User: The target is a lipoprotein from Hyphomicrobiales, possibly just one domain of it. Where does a minibinder meet it?

Target sequence: MKQIALCTALLLQGTAAYAAGADAPSAFAQPSEHYLLQFAKPGEKVFVYERYDAKGALFKRDAAALSSPVRVLSATERVINGVAYRLRGLAACPKPKITYKAQEWDCTKAAQDYEEGIYNDRASVVLCKTLVLQSREGEPDAVSCFSLVGAGNTNDPYNVAYDDDEMVFFDMAAIGRNKDGKSLRPDLEHSADLGGQFQE

Starting binder: MSEEEELQARLQALERFYHRALRRRRSDPDFFDMSLGPLERAVNDLEKEIRGGSGSPEVREAAERLRRLLDEAA

In silico complex, binder last:
């Protein structure tokens, strides 16, 4: 039931179930470009952090200027405005090298280069969100992150860069598994399969 | 889900993904360039399944359309 292709819903399907409209905050759905645009400030980069309670209701939202540079420590770990975060339910790349920009790269270095490019060069808004129950004292919060990219014109329309999805699509991170071997991110399995998980 | 429904869902997801990548190409050319290989492999796999006797005319047309999109992008 995780064929919710959040980033590809150009057609009719998913809106009926969400009746609340694409612009409402959601613990689970990818935000639209329109939703992220409400936080944009001309000439600035903005970081938004949303916390959701156990029922999936928005508990707290903080917005601040995005301090440069954002540091990406690995495919799953980043430091934003001095705070460490990890991408929810993902694991480090199991391969030491991957193909990136038509060359072999160290997997961690490729993830750093790609994601730092998103955060530092292309994004006008970075939004991360977490469920409060996923936080553990002494550990980085487990998040999903989305960036508004593009200039908003015909030749460069706004788009959403979805960190979690792209890390598994580009083979820079693996989907974590529980002790029974079940996926910690069933919503991302399609993207992982598309990207090349089938060649193991 | 039936075999036909599975093929249609896979083709729809691939085409949506292609258009997302294309729409983002100017602001994020690395995303677009990195997407072409995986898309090519996925289309190759679907074409093999369809040659094996699977797929309605609608599925075959969708696969041909996606192949044309990829060829134009290369």

Reply: The site combines helical target residues, including Y114, D165, E166, F169, F170 and H190 through F198, with a loop and strand running from N155 to Y162. All structures and binding outcomes here are in silico predictions, not measurements. Each mutant is compared with the template, the best design so far.

User: What happens with R16S in the binder's first helix and D28T in the loop between its helices?

Reply: The mutant ranks worse, so the start remains the template. Both mutations remove a charge, but neither design is placed reliably on the target, so contacts offer no explanation.

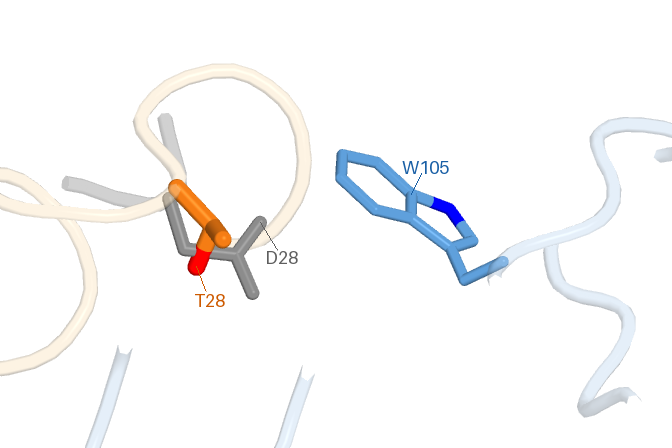
D28T near target W105, with the old binder laid onto the new pose; close-ups show old side chains in gray, new ones in orange and target residues in blue. Here and below, any dashes link polar atoms that lie close in one sampled model; the text follows the consensus of the predictions, so the two can differ.

User: And R23E with R24K, in the first helix?

Reply: This pair ranks lower and is dropped. One charge is reversed and the other kept, but the binding position is still too uncertain to say which mutation matters.

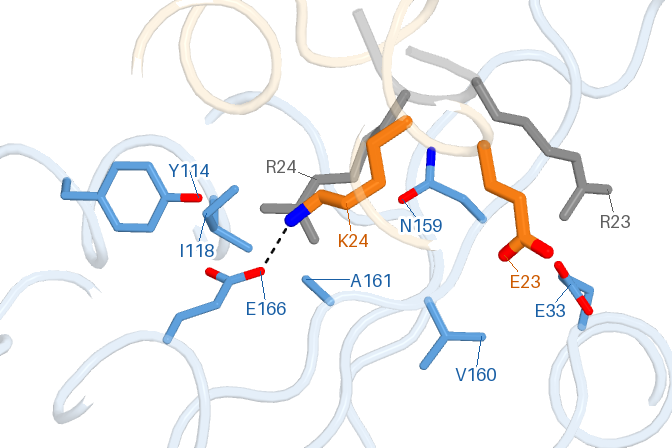
R23E and R24K with target E33, Y114, N159 and E166.

User: How about F31L and M34L in the second helix?

Reply: Computed binding goes down, and the template stays. Leucine keeps both positions hydrophobic while changing their shape, though no dependable pose shows why that fares worse.

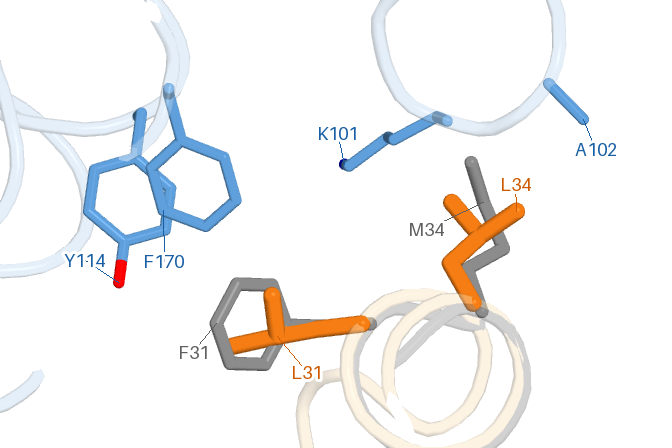
F31L and M34L with target K101, A102, Y114 and F170, the old binder laid onto the new pose.

User: What about D28Q in the loop with S35W in the second helix?

Reply: They are computed to be unfavorable and are left behind. The binder loses a charge and gains a bulky ring, yet its placement remains unresolved.

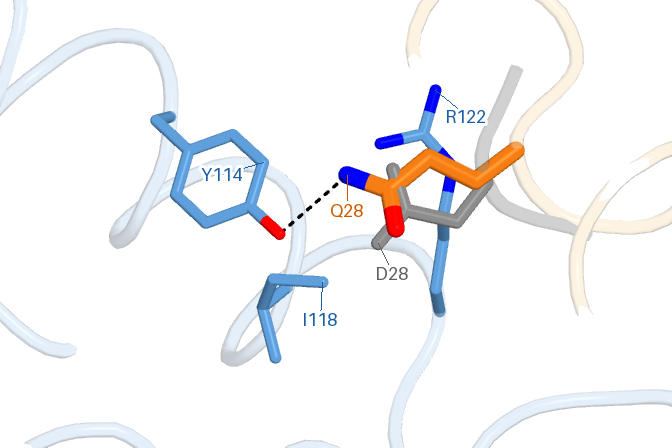
D28Q with target Y114, I118 and R122.

User: What do R20K in the first helix and P38I in the second do?

Reply: The mutant ranks better and becomes the template. The binder now has a defined pose, with I38 against target F169, F170 and F198, while K20 finds no consistent partner. Replacing proline plausibly steadies the helix and gives those aromatic rings a hydrophobic neighbor, although neither mutation is tested alone.

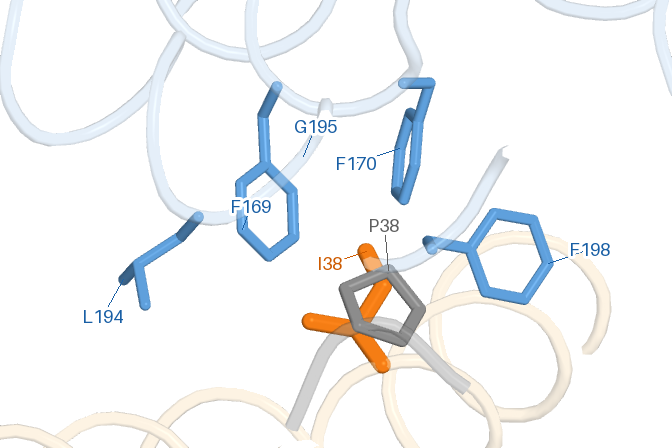
P38I with target F169, F170, L194 and F198.

User: Suppose the second helix takes I38D and R41T.

Reply: That mutant is predicted to bind far more weakly and is discarded. The defined pose is lost. In the template, I38 lies among target phenylalanines, while R41 hydrogen-bonds to the backbone of target Q197 and touches E200. A carboxylate probably suits that oily patch poorly, and threonine lacks arginine's reach.

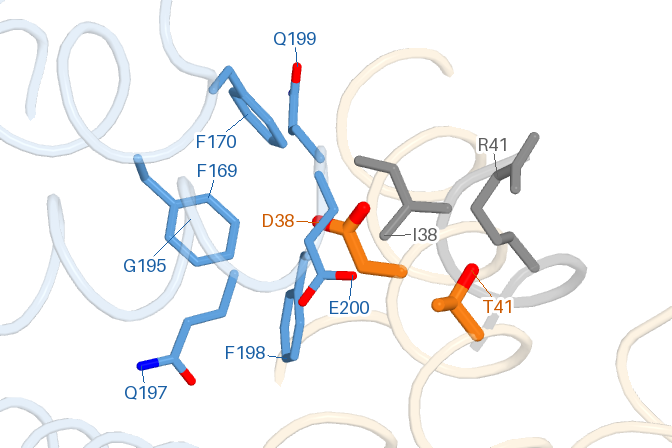
I38D and R41T with target F169, F170, Q197, F198 and E200.

User: And R23E with I38L?

Reply: It ranks far lower, so the template holds. Placement again becomes uncertain. The template's R23 forms a salt bridge with target E33 and hydrogen-bonds to target N159 and the Y158 backbone. Glutamate would likely repel E33, but leucine may also fit the phenylalanines differently from isoleucine, so the cause is not isolated.

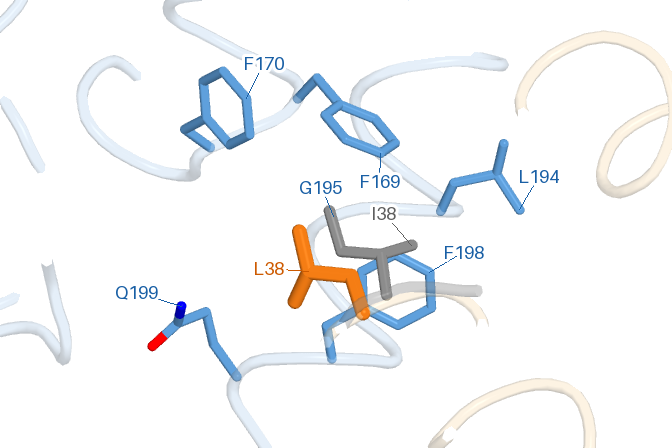
I38L with target F169, F170, L194 and F198.

User: What comes of A9G in the first helix and S35T in the second?

Reply: Computed binding goes up by a large margin, making this the template. S35 only grazes target F169 and F170, whereas T35 rests against F169, perhaps through its extra methyl group. Position 9 goes from no lasting contact to brushing target H190.

The pose also shifts. Binder E6 and A13 gain target H190, and binder L14 gains L194, while binder R26 and S27 leave target D156 and binder D30 escapes the like charge of target D113. The benefit may come from this wider reseating.

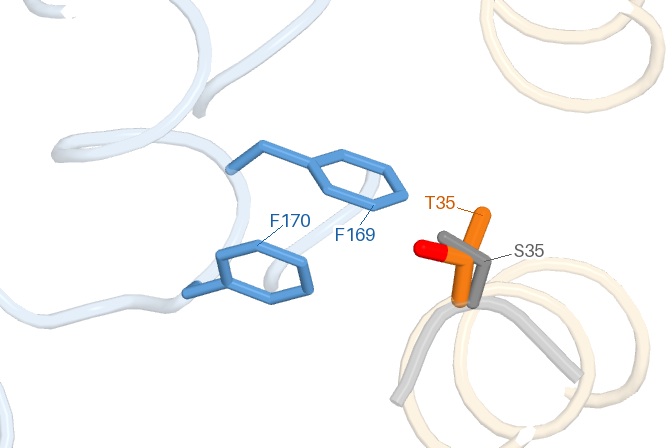
S35T with target F169 and F170.

User: How do R10E and F17I fare in the first helix?

Reply: They rank worse and are not kept. F17 lies against target D165, F169 and S191, but I17 only skims F169 and L194, suggesting that it fills the space less well. Position 10 makes only light contact either way. The pose moves, breaking binder R16's bonds to target D165 and S191 and binder E6's to H190.

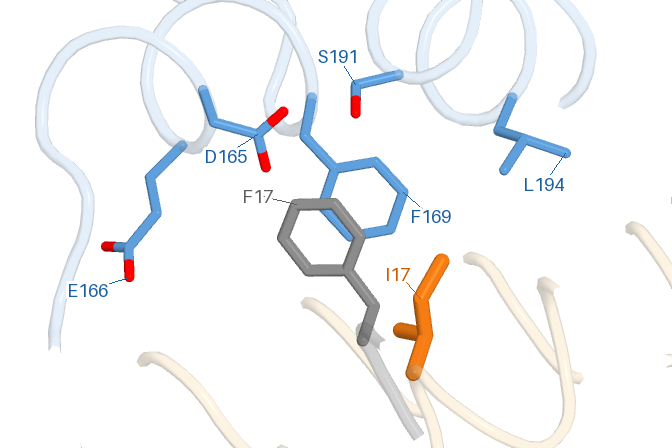
F17I with target D165, F169, S191 and L194.

User: What about G9V with F17Y?

Reply: Binding is predicted to be weaker, leaving the template unchanged. V9 brushes target H190 much as glycine does. Y17 keeps contact with target F169 and hydrogen-bonds to D165 and S191, but binder R16 loses those same partners, and binder E6 loses H190. New hydrogen bonds may simply replace existing ones here.

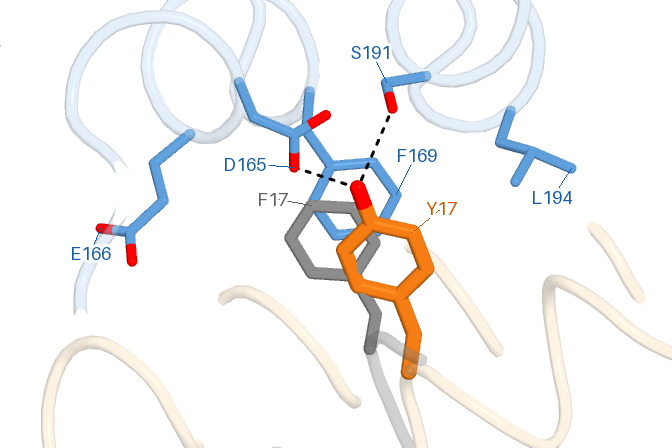
F17Y with target D165, F169, S191 and L194.

User: And R23M in the first helix with L39W in the second?

Reply: This mutant ranks lower and is set aside. M23 still touches target P157 and N159, but cannot make arginine's bonds to target E33 and the Y158 backbone. L39 sits against target F169, whereas W39, perhaps too bulky, has no stable contact. The pose shifts, and either loss could contribute.

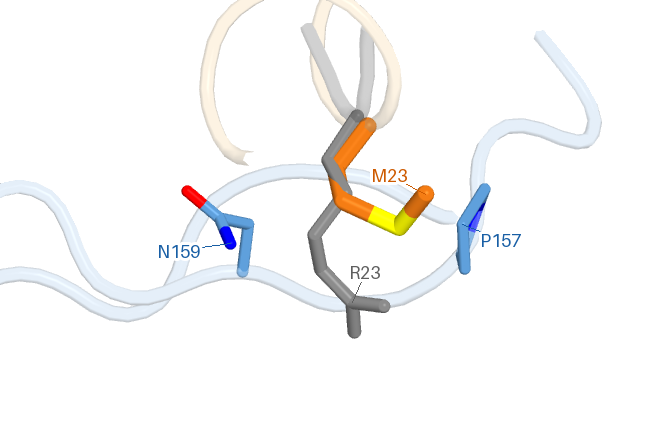
R23M with target P157 and N159, the old binder laid onto the new pose.

User: What if the first helix takes R16L and R26L?

Reply: The pair is computed to be unfavorable, and both arginines stay. L26 preserves contact with target N155, but L16 merely grazes target D165, giving up the salt bridge there and the hydrogen bond to S191. Binder R24 also loses target N159 and A161. The polar partners around position 16 probably have little use for leucine.

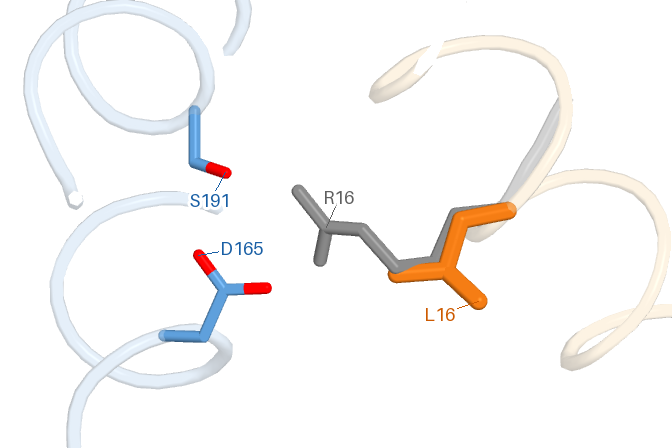
R16L with target D165 and S191.

User: How about L14A in the first helix and I38V in the second?

Reply: This mutant is predicted to bind more tightly and takes over as the template. A14 retains contact with target L194, V38 retains F169 and F170, and binder S27 gains target D156. Smaller hydrophobic side chains may let the helices settle more comfortably, though such similar contacts do not establish why.

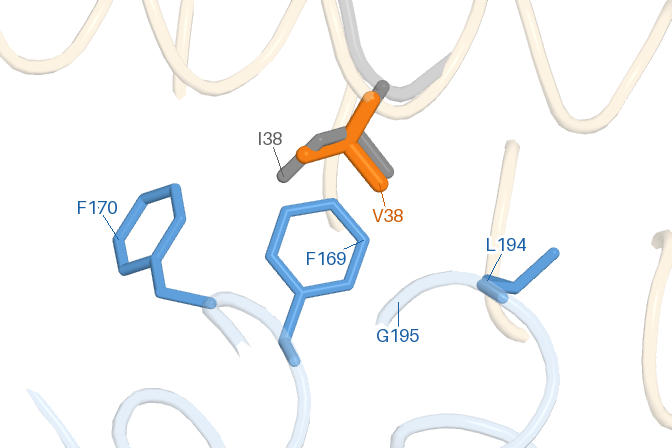
I38V with target F169, F170, L194 and G195.

User: What do D28N in the loop and D30E in the second helix do?

Reply: The ranking is about the same, so neither is adopted. N28 trades a salt bridge with target R122 for a hydrogen bond, while the longer E30 turns a contact with target K101 into a salt bridge. Elsewhere, binder K20 loses its bridge to target E166 and binder R23 gains one to D156. These exchanges may roughly cancel.

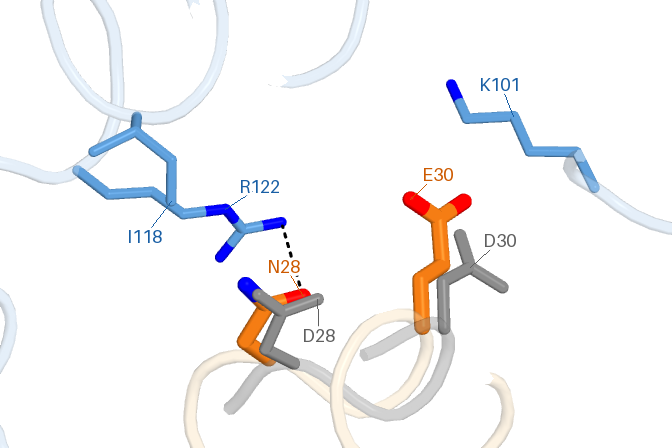
D28N and D30E with target K101, I118 and R122.

User: And E5K with F17Y on this template?

Reply: Computed binding is essentially unchanged, and the template stands. Position 5 only grazes target H190 with either charge. Y17 keeps target F169 and hydrogen-bonds to D165 and the E166 backbone, while binder R24 loses target V160 and A161. Tyrosine seems tolerable in this setting, but neither mutant containing it improves on its template.

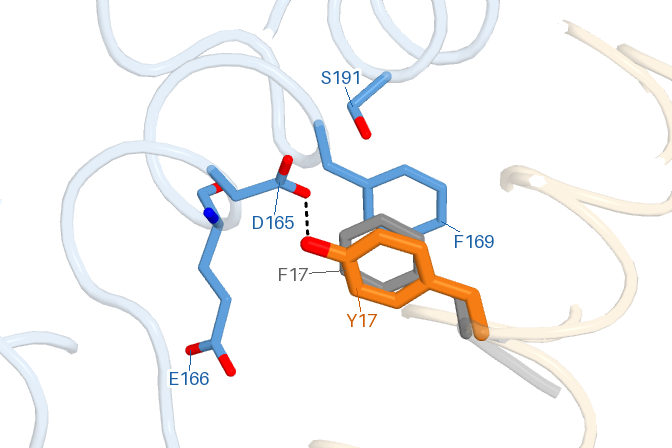
F17Y with target D165, E166, F169 and S191.

User: What about K20E in the first helix with F31W in the second?

Reply: It ranks worse and is not carried forward. In this template, K20 bridges to target E166 and hydrogen-bonds to the V160 backbone, whereas E20 only brushes target N159. W31 keeps phenylalanine's contacts with target Y114 and F170 and adds a hydrogen bond to Y114. Binder R24 loses target N159 and A161. Charge reversal near E166 is a plausible cause, though tryptophan's bulk could contribute.

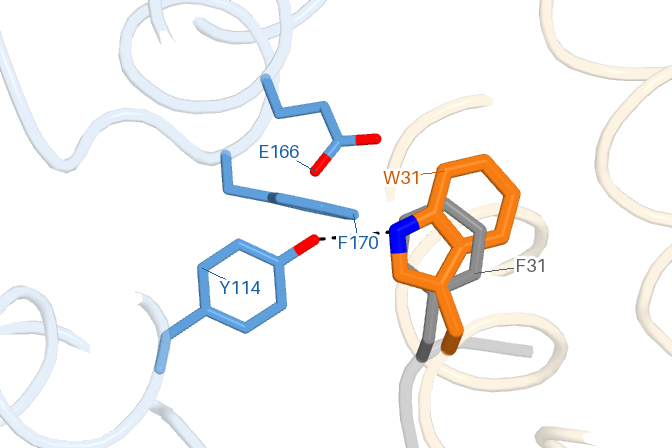
F31W with target Y114, E166 and F170.

User: Which design comes out best, and what does this target want?

Reply: The L14A and I38V mutant is best. It carries A9G, L14A, R20K, S35T and P38V relative to the start, ranks far better, and has a confidently predicted interface.

Final binder: MSEEEELQGRLQAAERFYHKALRRRRSDPDFFDMTLGVLERAVNDLEKEIRGGSGSPEVREAAERLRRLLDEAA

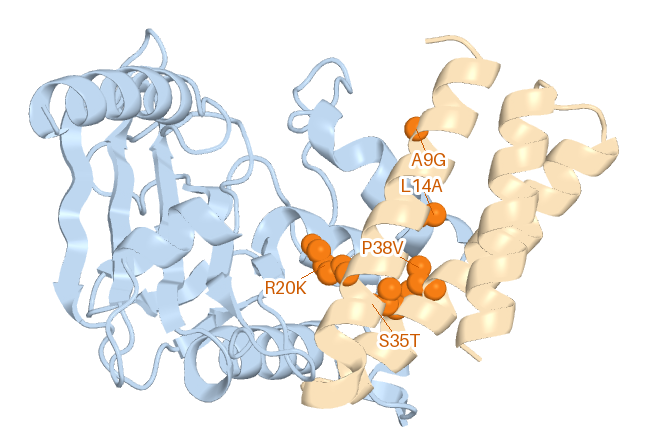
The final complex, with the target in pale blue, the binder in pale orange and side chains that differ from the start as orange spheres.

The predictions favor positive charges along the binder's first helix: R16 for target D165, K20 and R24 for E166, and R23 for E33. Among them, binder F17 supplies an aromatic ring against target F169. Nearby, small A13 and A14 meet target H190 and L194, and binder E6 hydrogen-bonds to H190. In the loop, binder D28 pairs with target R122.

On the second helix, the predictions favor hydrophobic cover for the target's aromatic patch: F31 and M34 against Y114 and F170, compact T35 and L39 against F169, and a small branched residue such as V38 against F169 and F170.

They disfavor mutants with acids at binder positions 20, 23 or 38, uncharged replacements for R16 or R23, isoleucine at 17, or tryptophan at 31 or 39, and they favor replacing P38. Since the mutations come in pairs, each single-position preference remains an inference.